Q: The target is an archaeal nucleotidyltransferase domain-containing protein, with this sequence: MLSDRLIQQLKRDSDVIAVFLFGSQVKGTARPYSDYDYCIITKTDITRKKRKELLSLSSKYVDMTVLSDLPPTIKFRVFKEGKPLFIKDKHYLRWVMIRTVKEYLDCKSMLERVARRVLA

The starting minibinder is: NIEIIIKKLEEQIKYEKEMLELLKAIRGEDEDDDDDDDEELYKELNKLEKEVRSRYKSLSSMLKKLKKKQ

The predicted pose of the binder on its target:
């Protein structure tokens, strides 16, 4: 689990919009001593230095990731199945979630084309 | 590999349903908010909901047709 000190550090970071817990700890499939998967939602255009700083918060049982690094299907699962630790900017987050839906729709268009060809 | 396409379509149809639930959650959170000037956000949500519902119907129709070919 993230420590209270790290949570407060993330809350104070102006590049951080929200943090979600996701993965096995949320779906109820966690085994004893399983990792905690946290996803950090950031502003657009964070520096490489800032990205590395956020990822470096990972530890033995805590995996930190940034939403923009995730494939569209995993981004969708973070929002659908995940639980927010905190949300600093609700309006911004809603637009990020909308963008995630758009990315997912674009990602799945190939299967539709293949199915249509088989039926033609 | 029609069987593979069928399985992937079934999975995608399930995700399209879950996507509609997420879009509903995004919309509902604004009801208690003082940011009533989000007209652009609601227009985008309406557009996405229509797109997802249309895809759901199309995918469901294709799935039924593919199952008949088996």
């Amino acid at each position: 689990m993230l420590s209270d000190r790290l949570i407060q550090q993330l809350k104070r970071d102006s590049d951080v919009i929200a943090v979600f817990l996701f993965g096995s700890q949320v779906k109820g499939t966690a085994r004893p001593y399983s990792d905690y998967d946290y996803c950090i939602i950031t502003k657009t255009d964070i520096t490489r230095k800032k990205r590395k700083e956020l990822l470096s918060l990972s530890s033995k049982y805590v995996d930190m990731t940034v939403l923009s690094d995730l494939p569209p299907t995993i981004k969708f699962r973070v929002f659908k199945e995940g639980k927010p630790l905190f949300i600093k900017d609700k309006h911004y987050l809603r637009w990020v979630m909308i963008r995630t839906v758009k990315e997912y729709l674009d990602c799945k268009s190939m299967l539709e084309r293949v199915a249509r060809r088989v039926l033609a | 590999n029609i069987e593979i396409i069928i399985k992937k379509l079934e999975e995608q149809i399930k995700y399209e349903k879950e996507m509609l639930e997420l879009l509903k959650a995004i919309r509902g959170e604004d009801e208690d908010d003082d940011d009533d000037d989000d007209e652009e956000l609601y227009k985008e949500l309406n557009k996405l909901e229509k797109e997802v519902r249309s895809r759901y119907k199309s995918l469901s129709s294709m799935l039924k047709k593919l199952k008949k070919k088996q």

A: Every structure and outcome here is a computed prediction, with no experiment to confirm it.

Q: What is the expected binding outcome of Glu18Gln+Lys69Glu in the binder?

A: Probably unchanged binding, so the starting design remains the parent sequence, the best so far. In the first helix, Gln18 rests against target Phe76 and Lys80 as glutamate does. In the second, Glu69 gives up lysine's hydrogen bond to the target's Val118 backbone.

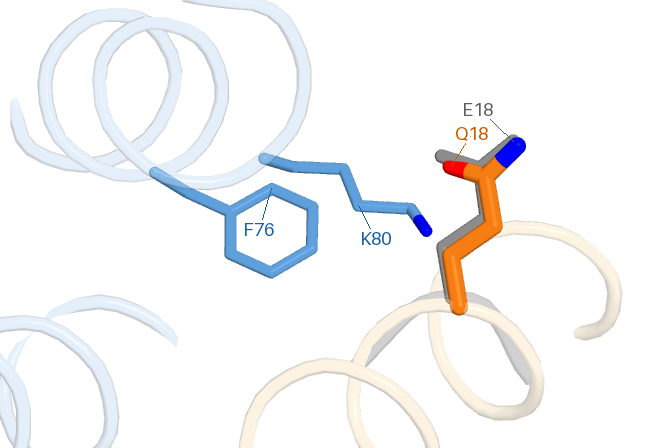
Glu18Gln by target Phe76 and Lys80, with the old side chain gray, the new one orange and target residues blue. Only one of the repeated predictions is pictured each time, with dashes for its possible hydrogen bonds; the text follows the consensus of the predictions, so the two can differ.

Q: How should Met19Gln+Asp30Ala rank against the parent sequence?

A: Above it in predicted binding, and both mutations carry forward. First-helix Gln19 keeps methionine's contacts with target Phe76 and Tyr104 but leaves Val101 and Leu105. In the loop, Ala30 reaches target Arg94, which Asp30 does not, and binder Asp33 gains a salt bridge to that arginine. A better-seated loop may help, though neither mutation is isolated.

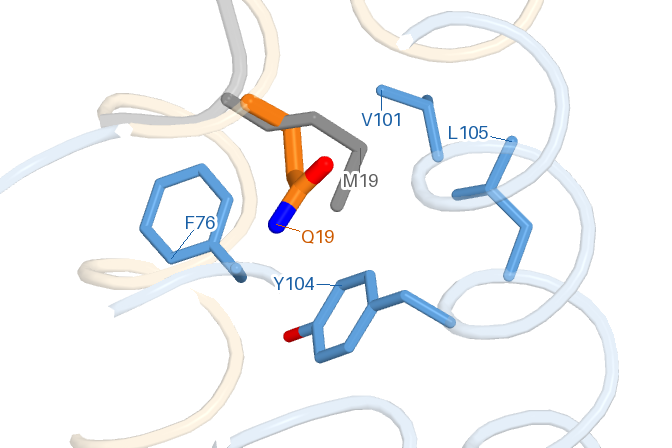
Met19Gln with target Phe76, Val101, Tyr104 and Leu105.

Q: How does Ile26Pro+Lys65Arg look for binding?

A: Very poor; predicted binding deteriorates sharply. Second-helix Arg65 retains lysine's contact with target Leu119, but Pro26 loses isoleucine's hold on target Arg94 and Met97, and binder Ala30 and Asp33 release Arg94. Proline lacks a backbone amide hydrogen and plausibly distorts the first helix's end.

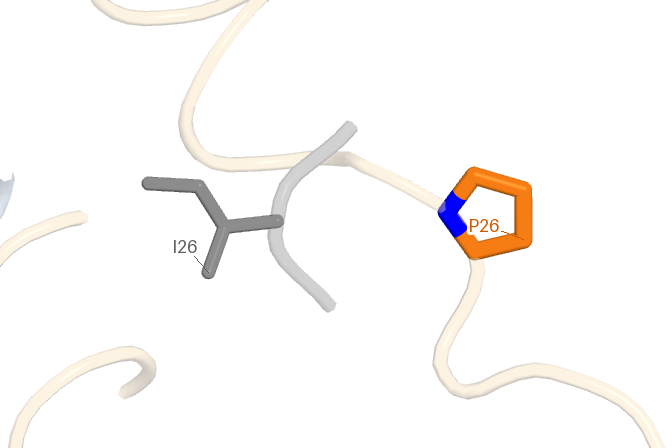
Ile26Pro, with the old binder overlaid on the new pose and no target residue near enough to draw.

Q: With Gln12Glu+Glu51Tyr, does the binder become less sticky toward the target?

A: No, it is predicted to be about equally sticky, and the parent sequence stays. Position 12, in the first helix, trades target Leu111 for Lys108, a reasonable neighbor for an acid. Second-helix Tyr51 lies against target Leu105, as glutamate does.

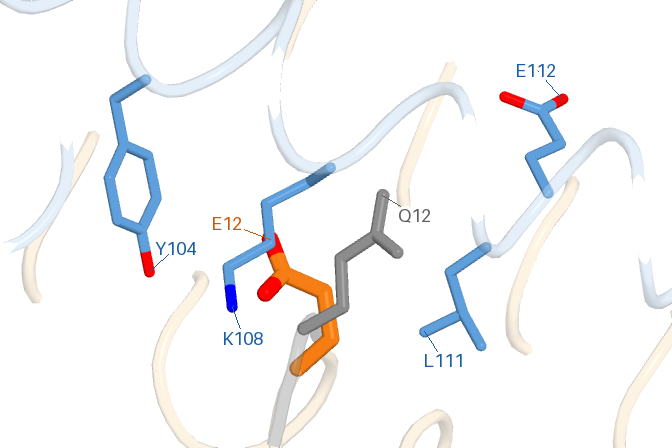
Gln12Glu among target Tyr104, Lys108, Leu111 and Glu112.

Q: What binding outcome is expected from Ile5Val+Arg55Phe?

A: Probably little change. The smaller Val5, early in the first helix, keeps target Ala115 but loses Val114. Second-helix Phe55 meets target Lys108 and Glu112, whereas arginine meets Leu105. These exchanges may cancel out.

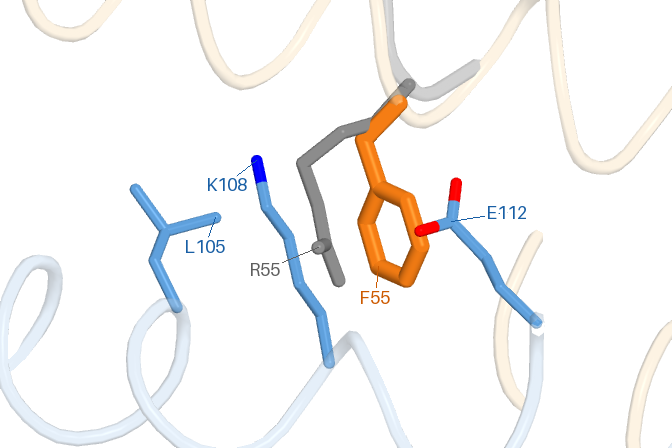
Arg55Phe beside target Leu105, Lys108 and Glu112.

Q: Where should Glu18Lys+Leu66Pro rank?

A: Below the parent sequence, by prediction. Lys18 abandons target Phe76 and Lys80, perhaps repelled by the latter's positive charge. Pro66 loses leucine's hydrophobic contacts with target Val118 and Leu119 and may disrupt the second helix. Either could be responsible.

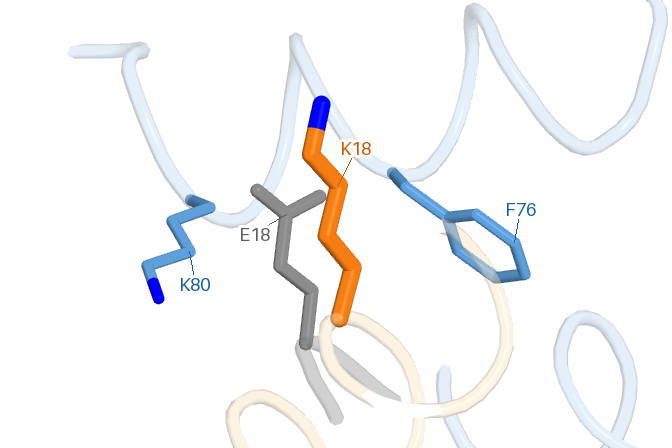
Glu18Lys near target Phe76 and Lys80.

Q: How does Glu44Ala+Lys69Met look?

A: Very poor, with a large predicted loss of binding. Second-helix Ala44 still touches target Trp95 but cannot form glutamate's salt bridge with Lys102. Met69 loses the hydrogen bond to target Val118. Since Glu69 also loses that bond at little apparent cost, suspicion falls more on position 44.

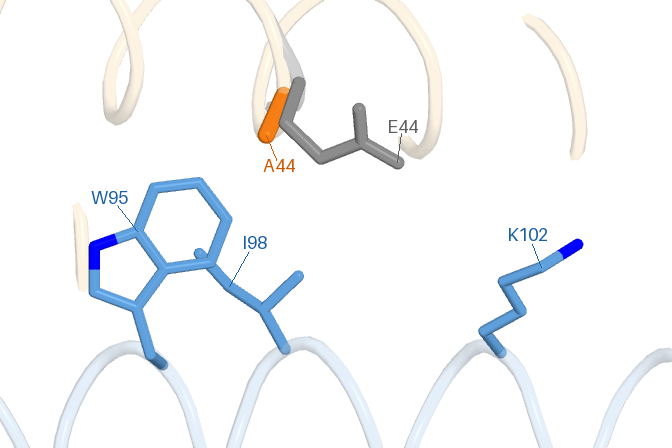
Glu44Ala with target Trp95, Ile98 and Lys102.

Q: Does Glu21Gly+Met62Phe make the binder less sticky?

A: No, modelled stickiness is about equal. First-helix Gly21 forfeits a salt bridge to target Lys80. Second-helix Phe62 keeps methionine's contacts with target Arg116 and Leu119 and swaps Glu112 for Ala115, so this site seems to accommodate a ring.

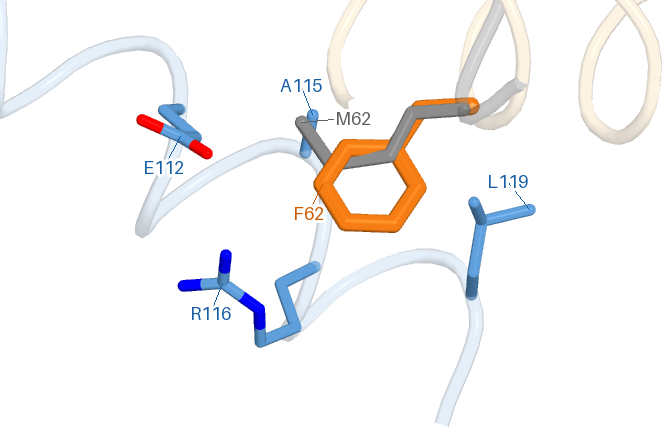
Met62Phe against target Glu112, Ala115, Arg116 and Leu119.

Q: What is expected of Gln19Phe+Leu48Phe?

A: Probably unchanged binding. Phe19 adds target Thr100 and Val101 to glutamine's partners, and second-helix Phe48 spreads from target Lys102 onto Ile98, Val101 and Leu105. However, binder Glu44 loses its salt bridge to Lys102, possibly offsetting the extra hydrophobic packing.

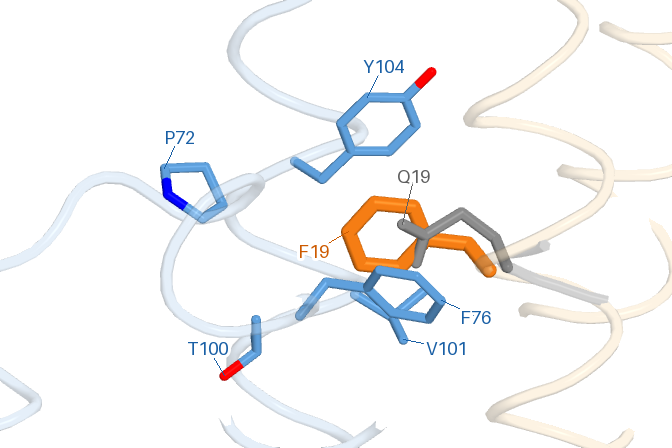
Gln19Phe amid target Pro72, Phe76, Thr100, Val101 and Tyr104.

Q: How should Tyr15Trp+Leu59Val rank?

A: Roughly level with the parent sequence in predicted binding. The larger first-helix Trp15 keeps target Tyr104 and adds Phe76, while second-helix Val59 touches target Glu112 like leucine. Binder Glu16 ends up near Glu112, and these like charges may counter any gain.

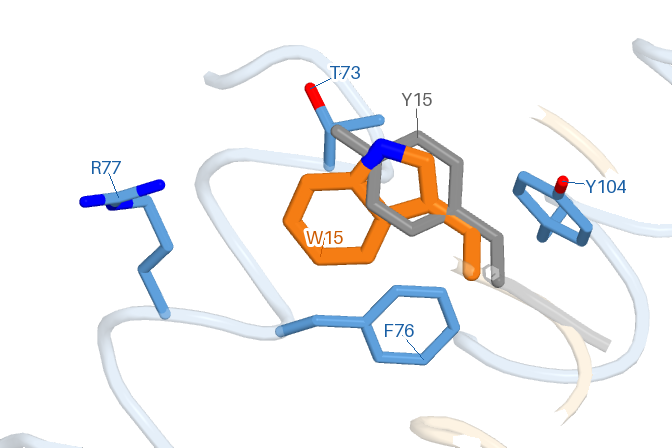
Tyr15Trp with target Thr73, Phe76, Arg77 and Tyr104.

Q: How does Leu22Ile+Ala30Phe look for binding?

A: Very poor; computed binding falls steeply. First-helix Ile22 still meets target Phe76, and Phe30 still meets target Arg94, so their own contacts don't explain it. Binder Glu18, Asp33 and Asp36 lose contacts, suggesting that branching in the helix or bulk in the loop unsettles the fit.

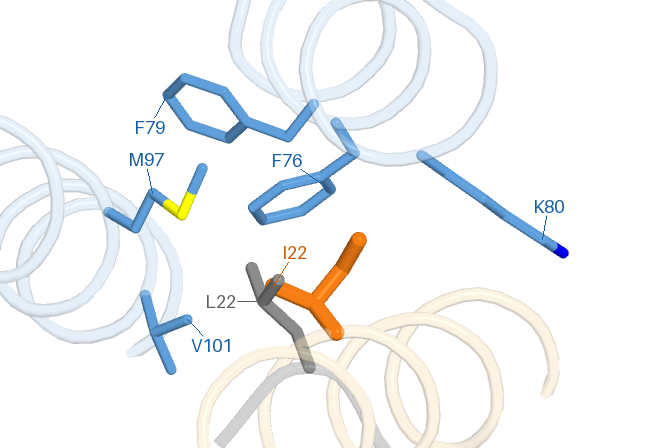
Leu22Ile among target Phe76, Phe79, Lys80, Met97 and Val101.

Q: With Glu21Ser+Lys69Ala, is the binder less sticky?

A: No, about equally sticky in the prediction. Ser21 only grazes target Lys80, losing the salt bridge, and Ala69 lets go of target Val118 and Leu119. Both original interactions appear dispensable.

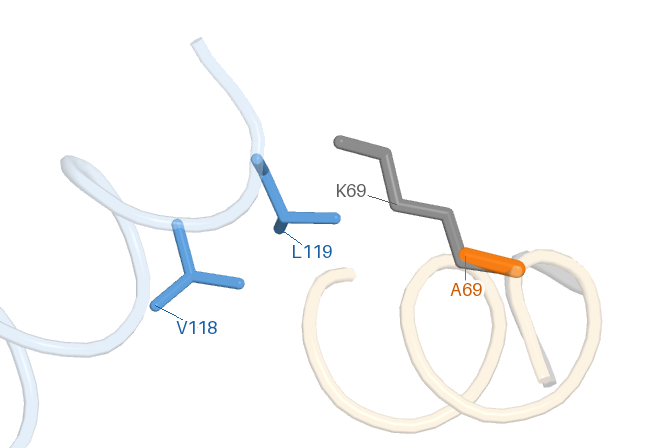
Lys69Ala near target Val118 and Leu119.

Q: What is the expected outcome of Glu21Tyr+Ile26Tyr?

A: Probably much diminished binding. Tyr21 loses target Lys80, though glycine and serine there suggest that costs little. Tyr26 keeps isoleucine's partners, target Arg94 and Met97, but binder Asp33 and Asp36 lose packing against target Arg94 and His91, respectively. A large ring at 26 may crowd the loop.

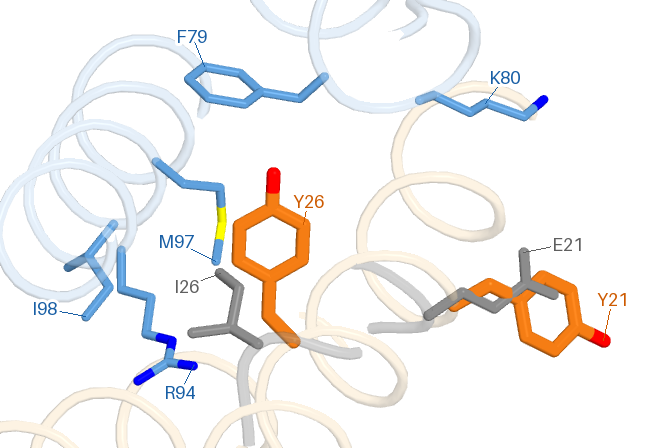
Ile26Tyr and Glu21Tyr with target Phe79, Lys80, Arg94, Met97 and Ile98.

Q: Where should Ile5Leu+Lys65Gln rank?

A: About level with the parent sequence, by prediction. Leu5 keeps target Ala115 and exchanges Val114 for Leu111 and Val118, staying on a hydrophobic patch. Gln65 preserves the contact with target Leu119, which seemingly needs no charge.

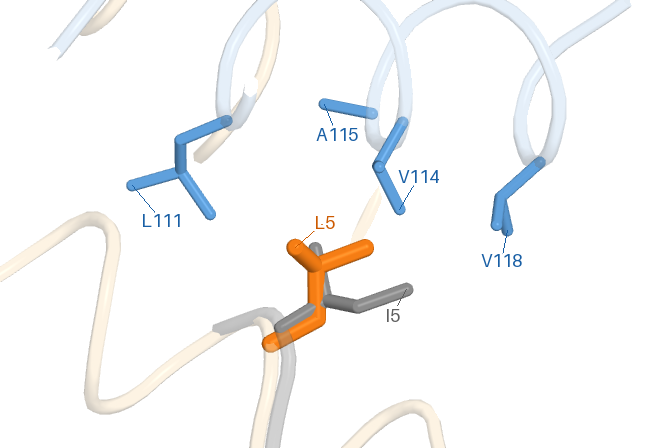
Ile5Leu against target Leu111, Val114, Ala115 and Val118.

Q: How does Glu18Leu+Glu29Leu look?

A: Poor; predicted binding deteriorates. Leu18 leaves target Phe76 and scarcely reaches Lys80. In the loop, Leu29 cannot make glutamate's salt bridge to target Arg94. Each puts a greasy side chain beside a positive charge, so both may contribute.

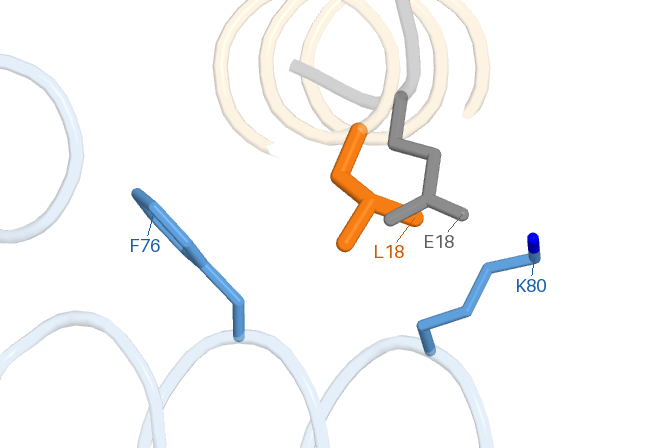
Glu18Leu near target Phe76 and Lys80.

Q: Does Ile26Ala+Leu59Phe leave the binder less sticky?

A: No, it is predicted to become stickier, and this step gives the new parent sequence. Ala26 keeps target Met97 and replaces packing against Arg94 with a backbone hydrogen bond. Phe59 only skims target Glu112, which leucine rests on. Binder Leu22 gains target Phe79, and binder Gln12 hydrogen-bonds to target Tyr104. A small helix-friendly residue at 26 may let the helix settle closer, but the credit cannot be split.

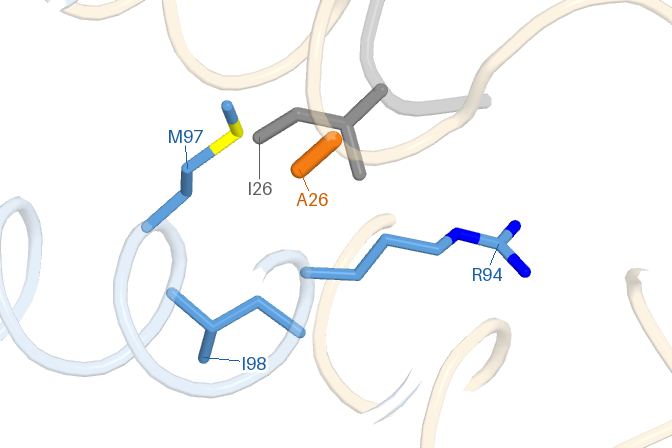
Ile26Ala beside target Arg94, Met97 and Ile98.

Q: What binding outcome is expected from Gln19Leu+Asp38Asn?

A: Probably diminished binding. Leu19 adds target Val101 to Phe76 and Tyr104, while binder Leu22 loses target Thr100 and Val101. In the loop, Asn38 loses aspartate's hydrogen bond to target His91. Phenylalanine seems tolerated at 19, so the lost bond may matter more than added hydrophobicity.

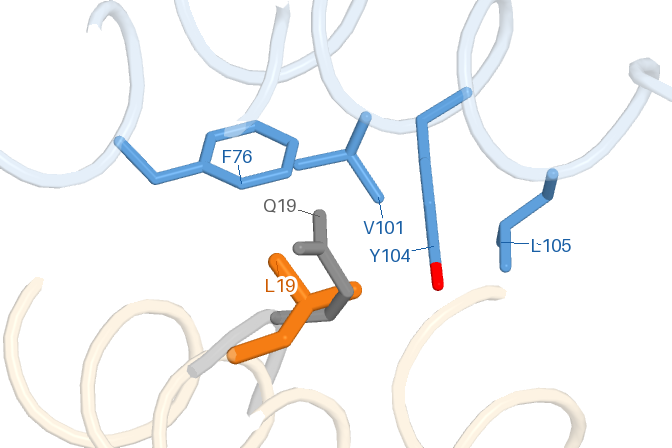
Gln19Leu with target Phe76, Val101, Tyr104 and Leu105.

Q: How should Ile5Leu+Leu45Phe rank?

A: Below the parent sequence in predicted binding. Leu5 adds target Val118 to Val114 and Ala115, and second-helix Phe45 touches target Ile98 as leucine does. However, binder Ala26 loses its bond to target Arg94, and binder Leu22 leaves target Thr100 and Val101. Leu5 appears harmless in the earlier parent sequence, so the bulkier Phe45 is the likelier cause.

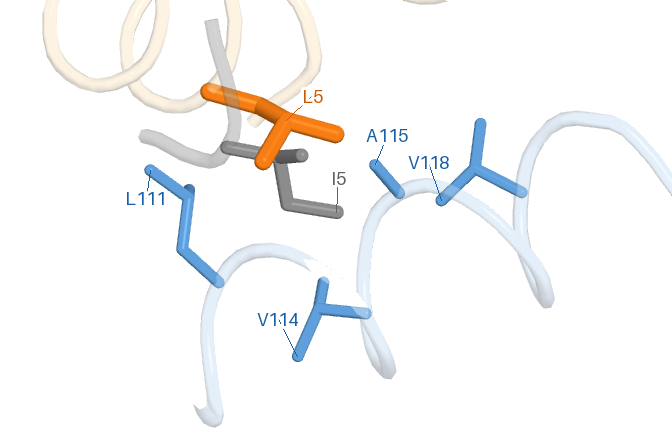
Ile5Leu by target Leu111, Val114, Ala115 and Val118.

Q: Which design is best overall?

A: The one carrying Met19Gln+Ile26Ala+Asp30Ala+Leu59Phe, predicted to bind far better than the start, with a confidently modelled interface: NIEIIIKKLEEQIKYEKEQLELLKAARGEAEDDDDDDDEELYKELNKLEKEVRSRYKSFSSMLKKLKKKQ

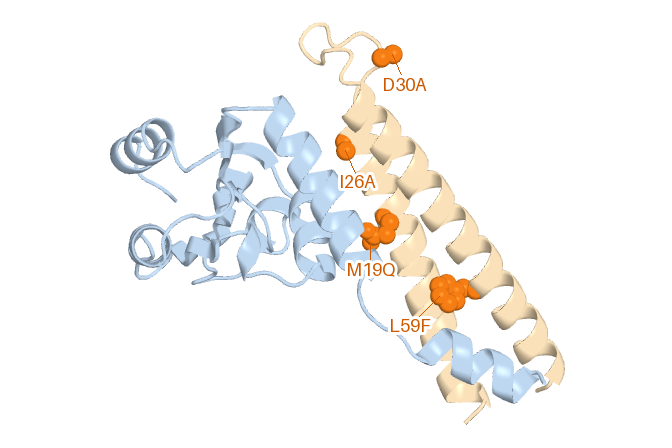
The final complex, with the target pale blue, the binder pale orange and side chains that differ from the start as orange spheres.

Q: What does this target want from a binder?

A: The predictions favor two helices laying hydrophobic side chains along its helical surface. Binder Leu22 covers target Phe76, Phe79, Met97, Thr100 and Val101, and binder Leu41, Leu45 and Leu48 line the stretch from target Arg94 to Lys102. Binder Ile5, Met62 and Leu66 cover the patch from target Val114 to Leu119.

Around these, they favor polar partners: binder Glu44 for target Lys102, Asp38 for His91, Gln12 for Tyr104, and an acidic loop near Arg94. The preferred binder has alanine at 26 and 30, glutamine at 19 and glutamate or glutamine at 18. Its Phe59 comes with a predicted gain but makes little contact, while positions 5, 21, 65 and 69 look more forgiving.

Because mutations come in pairs, the cautions are inferences. The predictions disfavor proline in the helices, aromatic bulk at 26, 30 or 45, isoleucine at 22, lysine or leucine at 18, and removing the acids at 29, 38 or 44. Extra hydrophobic contact alone does not reliably improve predicted binding.